Design review of an antibody Fv against a Burkholderia DUF7716 protein

The target is a DUF7716 domain-containing protein from Burkholderia, possibly a single domain of it: MRGPEDFKNRTFQLAEFIAVVRAKAERRAGYDPAWLYDVYGKDGDAELCPQQTIFIGDTVQVDDEDREIYPERVTELGYVFQYACEHFQDVVDLAYRQKPDASIEEVVRCLNHFDRYDDFLDLGPNGMKSQA

The starting Fv, numbered sequentially along its heavy (H:) and light (L:) chains, is: VH: QVQLTESGPGLVAPSQSLSITCTVSGFAFALLNVHWVRQPPGKGLEWLVVIGLKGSKYYNSALKSRLSISKDNSKSQVFLKMNSLQTDDTAMYYCARGISALYWGQGTTLTVSS VL: DIELTQSPATLSVTPGDSVSLSCRASQSVNSKFHWYQQKSHESPRLLIKYDPFQVSGIPSRFSGSGSGTDFTLSINSVETEDFGMYFCQQYHNNQPTFGGGTKLEIK

All structures here are computed rather than measured, as is every verdict on whether a swap strengthens binding, weakens it or leaves it alone.

The first trial, H:G52N in CDR-H2, leaves predicted affinity about level. The glycine only grazes D118 of the target, whose residues carry no prefix. Asparagine hydrogen-bonds to it, but contacts also come and go elsewhere, with no net benefit. The starting design remains the parent, the best so far, on which each swap is made.

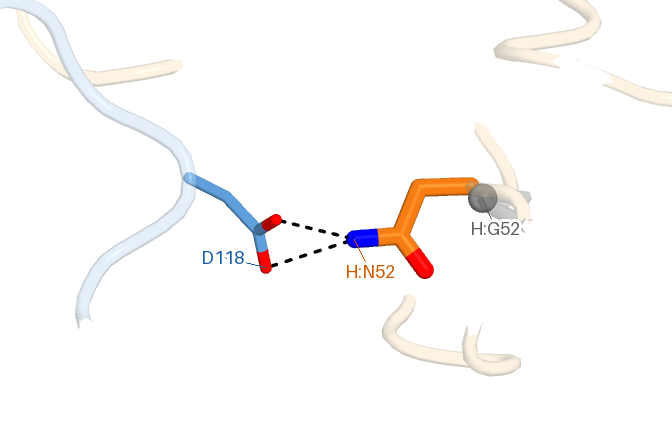
H:G52N beside target D118, with the old side chain gray, the new one orange and target residues blue. Only one of the repeated predictions is pictured each time, with dashes for its possible hydrogen bonds; only those that persist from model to model count as bonds in the text.

L:N94L in CDR-L3 is a predicted loss. Both side chains rest against the target's D119, but only asparagine can hydrogen-bond to the backbone of D118. That polar link probably matters along this acidic loop, and the parent keeps it.

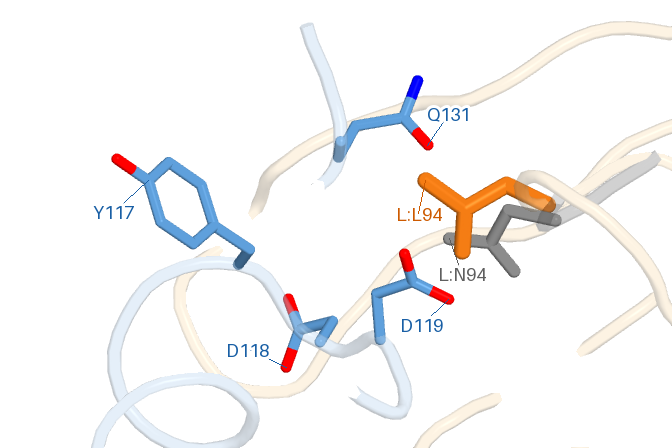
L:N94L with target Y117, D118, D119 and Q131.

H:Y58R in CDR-H2 is predicted to diminish binding. Tyrosine lies against the target's Y117 and hydrogen-bonds to its backbone, whereas arginine hardly reaches it. A flexible cation seems a poor substitute for the ring and its hydroxyl, so tyrosine stays.

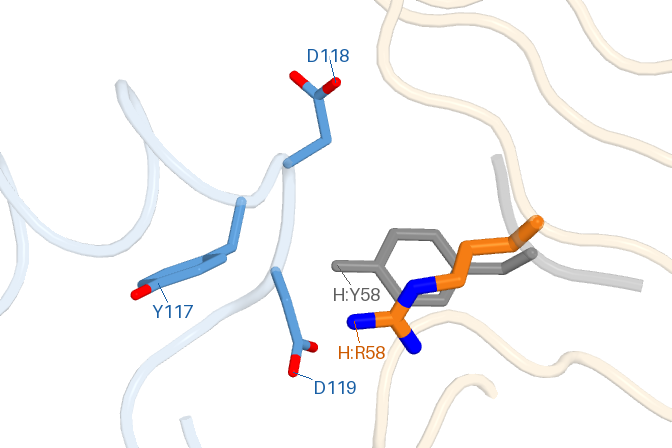
H:Y58R with target Y117, D118 and D119.

With H:N33E in CDR-H1, predicted affinity is lower and the swap is dropped. Asparagine only brushes the target's H87, F114 and D118. Glutamate gains a hydrogen bond to H87 but puts a negative charge beside D118. That repulsion, along with contacts lost elsewhere, likely outweighs the new bond.

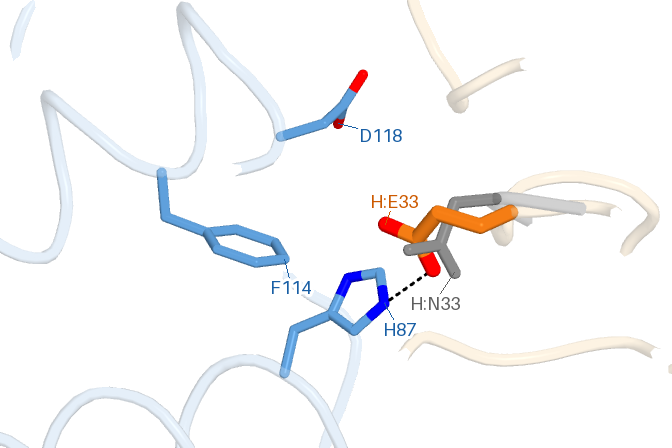
H:N33E with target H87, F114 and D118.

H:S56K in CDR-H2 brings a predicted loss and is set aside. Serine sits lightly against target residues R116 to D118, while lysine adds a hydrogen bond to the R116 backbone. The contacts do not explain the decline.

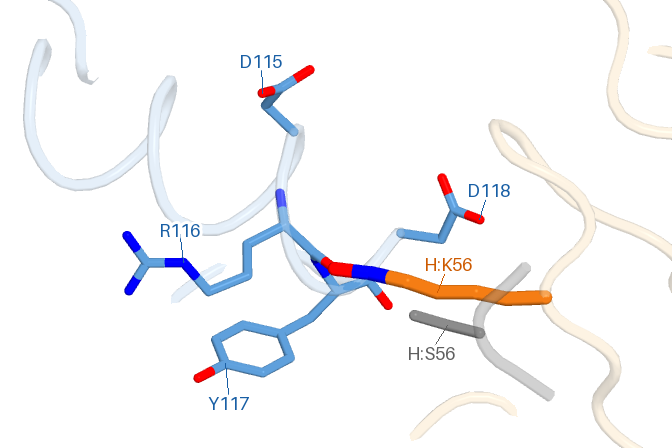
H:S56K with target D115, R116, Y117 and D118.

H:L32F in CDR-H1 is a predicted gain and becomes the parent. Leucine has no consistent partner, but phenylalanine settles against the target's A84 and E86, where a strand gives way to a helix. The larger ring plausibly fills space that leucine leaves open. Elsewhere, L:S56 gains a hydrogen bond to the backbone of target A29, and L:K32 loses one to that of F120.

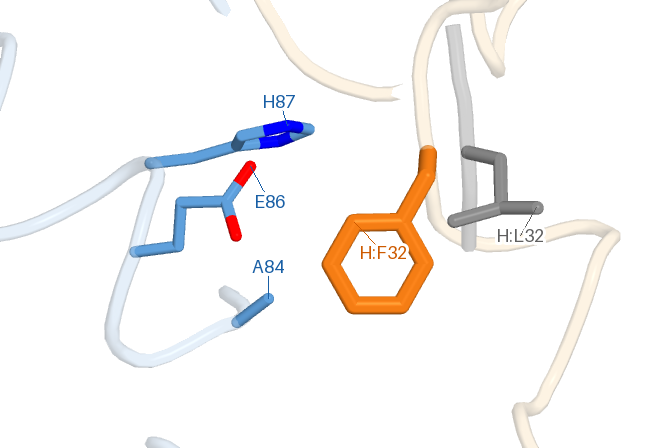
H:L32F with target A84, E86 and H87.

H:G26V in CDR-H1 lowers predicted affinity relative to the new parent. Glycine skims the target's V62 and D66, and valine finds no lasting contact. H:Y58 also loses its packing on D118, and L:S56 its bond to A29. Glycine, which stays, may allow a loop shape that a branched residue resists.

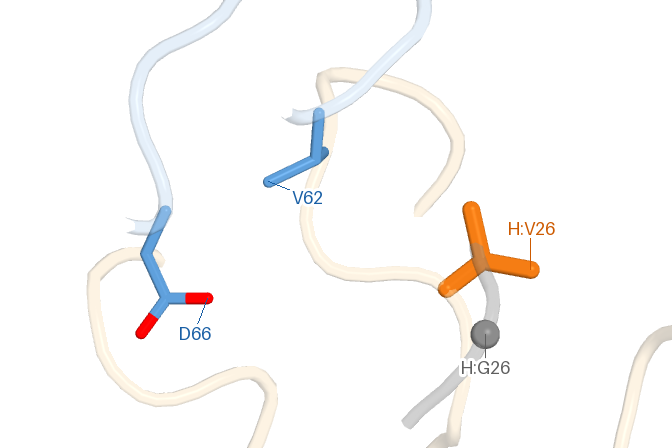
H:G26V with target V62 and D66.

H:L53H in CDR-H2 makes little difference to predicted binding. Leucine engages the target's D118 through a backbone hydrogen bond alone. Histidine keeps this, adds a side-chain bond to D118 and leans on F114, yet these additions are not enough to displace the parent.

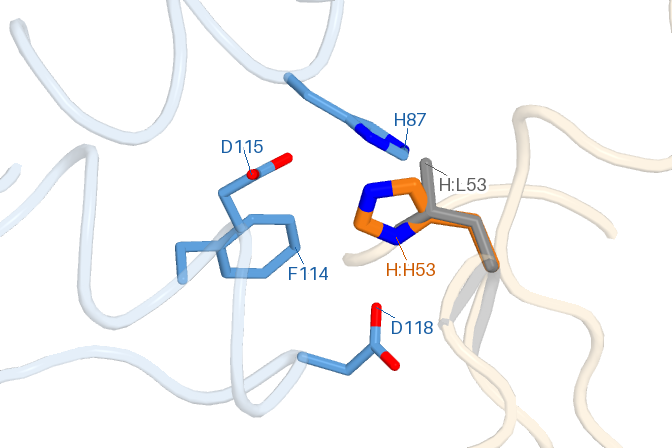
H:L53H with target H87, F114, D115 and D118.

H:F27R in CDR-H1 is predicted to diminish binding and is not kept. Phenylalanine has only a glancing contact with the target's V62, while arginine forms a salt bridge to D38 and meets T59. However, H:Y58 stops packing against D118, and L:S56 trades its hydrogen bond to A29 for simple packing. The ring may matter more as a support for its own loop than as a contact.

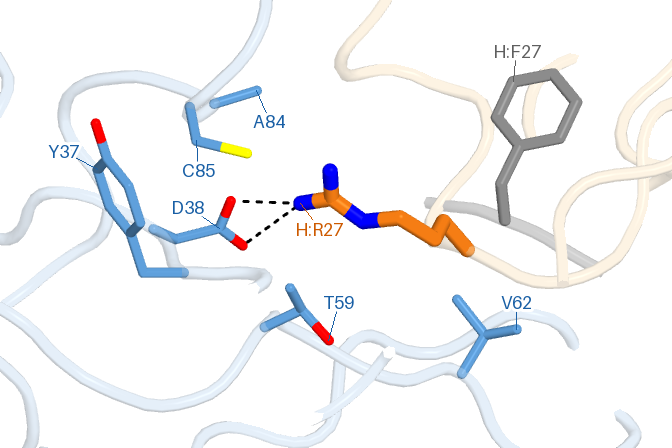
H:F27R with target Y37, D38, T59, V62, A84 and C85.

Predicted affinity holds steady with H:L53F, so the parent stands. The backbone bond to target D118 persists and the ring adds packing against H87, F114 and D118, while L:S56 loses its bond to A29. Covering more of this patch is apparently insufficient by itself.

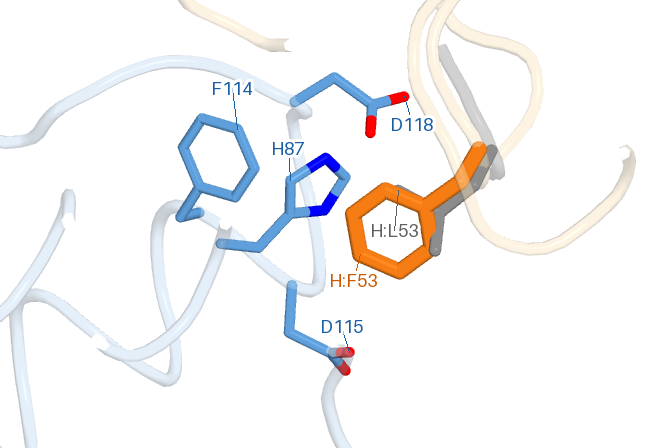
H:L53F with target H87, F114, D115 and D118.

H:L53R is predicted to boost binding and joins H:L32F in the parent. Arginine retains the backbone bond to the target's D118, lies along H87 and F114, hydrogen-bonds to the backbones of F114 and D115, and forms salt bridges with both D115 and D118. Since histidine and phenylalanine also add packing without a predicted gain, the likely difference is arginine's charge and its several hydrogen-bond donors, which suit this acidic helix end.

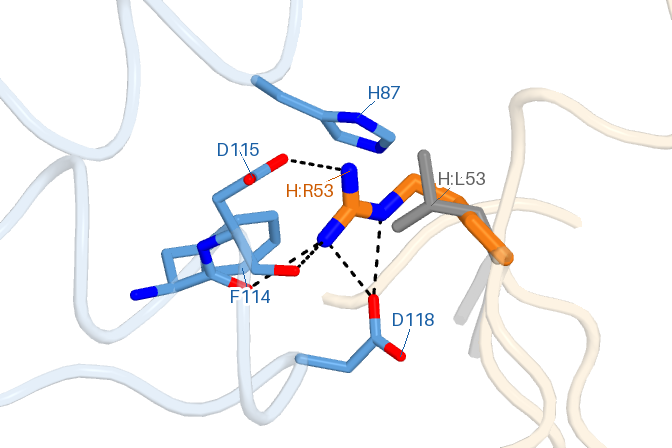
H:L53R with target H87, F114, D115 and D118.

L:K32L in CDR-L1 gives a predicted loss. Leucine preserves lysine's packing against the target's L94 and F120 but cannot replace its salt bridge to D122. Other polar links also lapse, including the bridge from L:D51 to target R97. Hydrophobic contact alone appears inadequate, and lysine is retained.

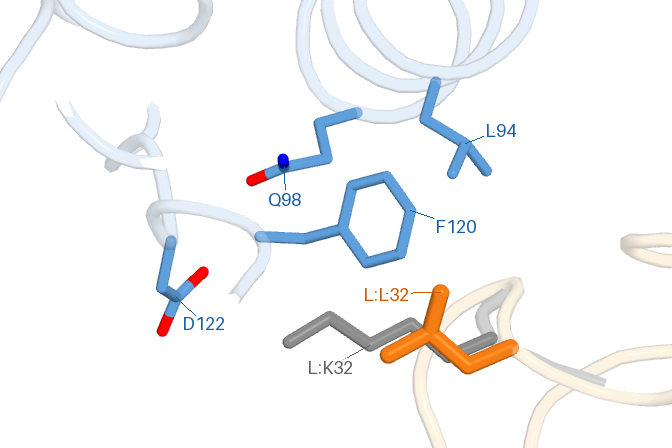
L:K32L with target L94, Q98, F120 and D122.

For L:S31W in CDR-L1, predicted affinity is lower, leaving the parent unchanged. Serine scarcely meets the target's L94 and R97, whereas tryptophan spreads over both, plus Q98 and F120. Its bulk may unseat its neighbours: L:K32 loses its packing on L94, L:N30 its backbone bond to Q98, and L:D51 its salt bridge to R97.

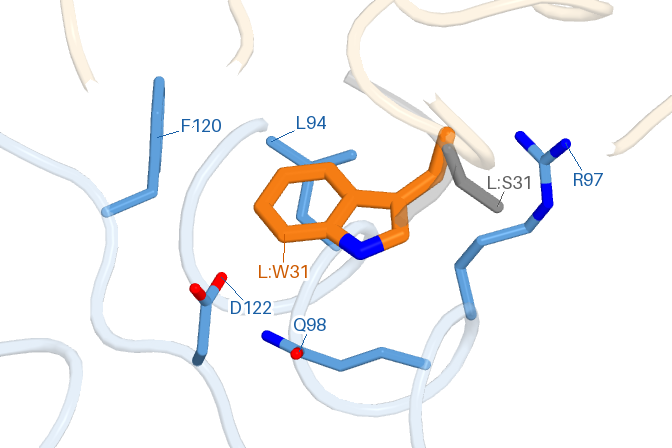
L:S31W with target L94, R97, Q98, F120 and D122.

H:A30R in CDR-H1 yields a predicted gain and is carried forward. Alanine barely reaches the target's E68. Arginine lies against that strand residue, forms a salt bridge with it and hydrogen-bonds to Y70, while H:R53 adds packing on D115. Length and positive charge seem to recruit an acid that alanine leaves unpaired.

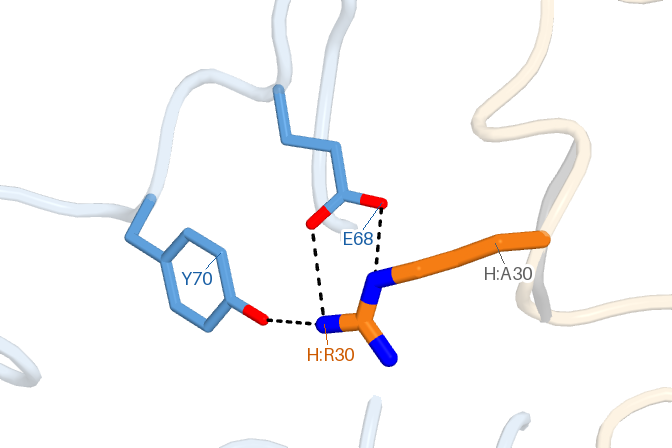
H:A30R with target E68 and Y70.

L:Y50R in CDR-L2 is predicted to be roughly neutral and is not adopted. Tyrosine hydrogen-bonds to the target's D90 and nestles against D90, L94 and F120, but arginine rests on R97 instead. L:Y91 picks up contact with F120, which may partly compensate, although the heavy chain also sheds some packing.

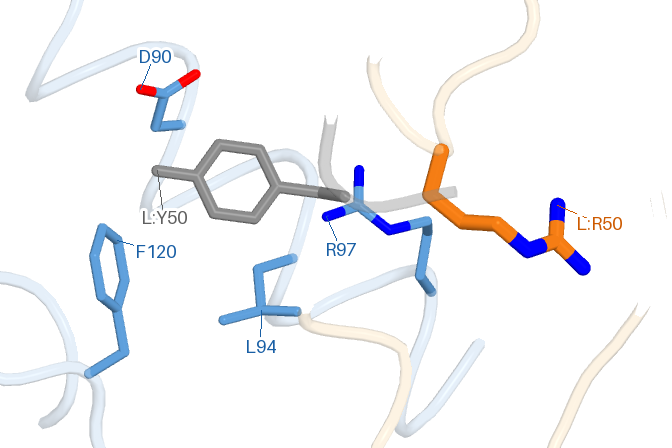
L:Y50R with target D90, L94, R97 and F120.

L:K32S lowers predicted affinity and is discarded. In this parent, lysine lies across the target's L94 and F120, hydrogen-bonds to the F120 backbone and pairs with D122. Serine keeps only faint contact with L94 and F120. Both serine and leucine give up the salt bridge, which points to the charged tip as important.

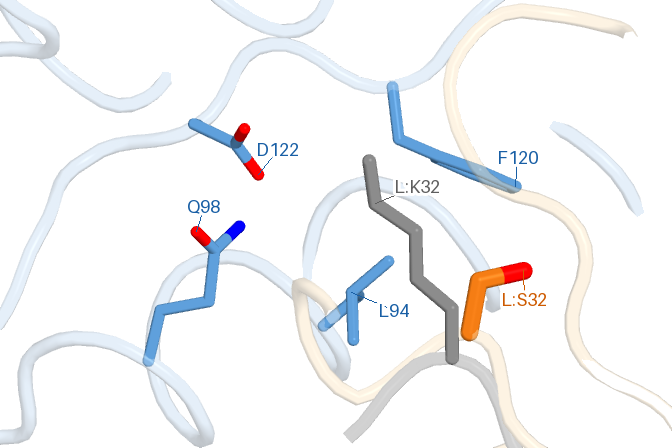
L:K32S with target L94, Q98, F120 and D122.

H:A28P in CDR-H1 leaves predicted binding essentially unchanged. Alanine sits against the target's V60 and E68, and proline extends that contact to V62. Either compact nonpolar residue seems to fit, and the parent keeps alanine.

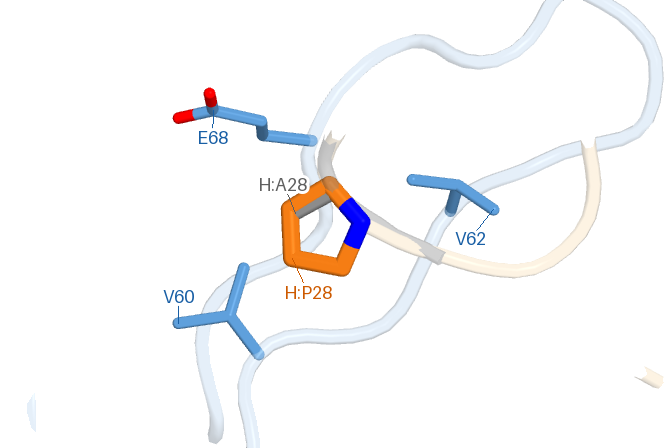
H:A28P with target V60, V62 and E68.

The best design overall is H:A30R+H:L32F+H:L53R, a large predicted gain over the start, with a confidently modelled interface: VH: QVQLTESGPGLVAPSQSLSITCTVSGFAFRLFNVHWVRQPPGKGLEWLVVIGRKGSKYYNSALKSRLSISKDNSKSQVFLKMNSLQTDDTAMYYCARGISALYWGQGTTLTVSS VL: DIELTQSPATLSVTPGDSVSLSCRASQSVNSKFHWYQQKSHESPRLLIKYDPFQVSGIPSRFSGSGSGTDFTLSINSVETEDFGMYFCQQYHNNQPTFGGGTKLEIK

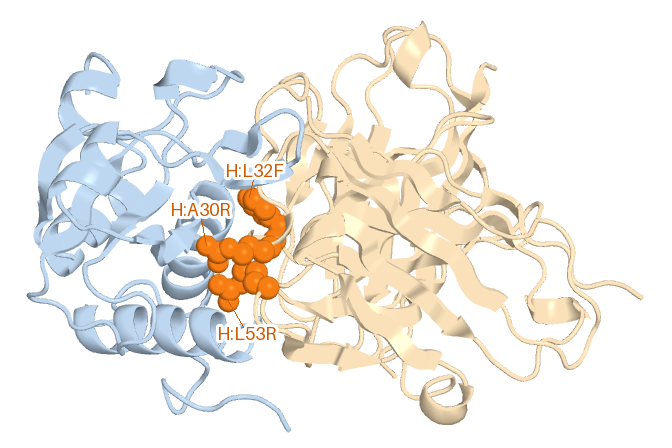
The whole final complex, with the target pale blue, the binder pale orange and side chains that differ from the start as orange spheres.

Against this target, the predictions favor long cations placed where they can pair with particular acids: arginine at H:53 for D115 and D118, arginine at H:30 for E68, and lysine at L:32 for D122, with its stem over L94 and F120. They also favor phenylalanine at H:32 against A84 and E86, tyrosine at H:58 for the Y117 backbone, and asparagine at L:94 beside D118 and D119. In the final model, H:I99 covers F114 and F120, while H:K54, H:R97, L:K49 and L:D51 form salt bridges with the target's D115, E86, D90 and R97 respectively, though no trial tests these positions. H:28, H:52 and L:50 each tolerate the one alternative tried.

The predictions disfavor an acid at H:33 near D118, tryptophan's bulk at L:31, valine in place of glycine at H:26, and removing the charge at L:32. Positive charge is no general remedy, since it lowers predicted affinity at H:27, H:56 and H:58. Nor is extra contact a reliable guide, so a new side chain is best judged by how well its chemistry matches the patch and by what its neighbours give up.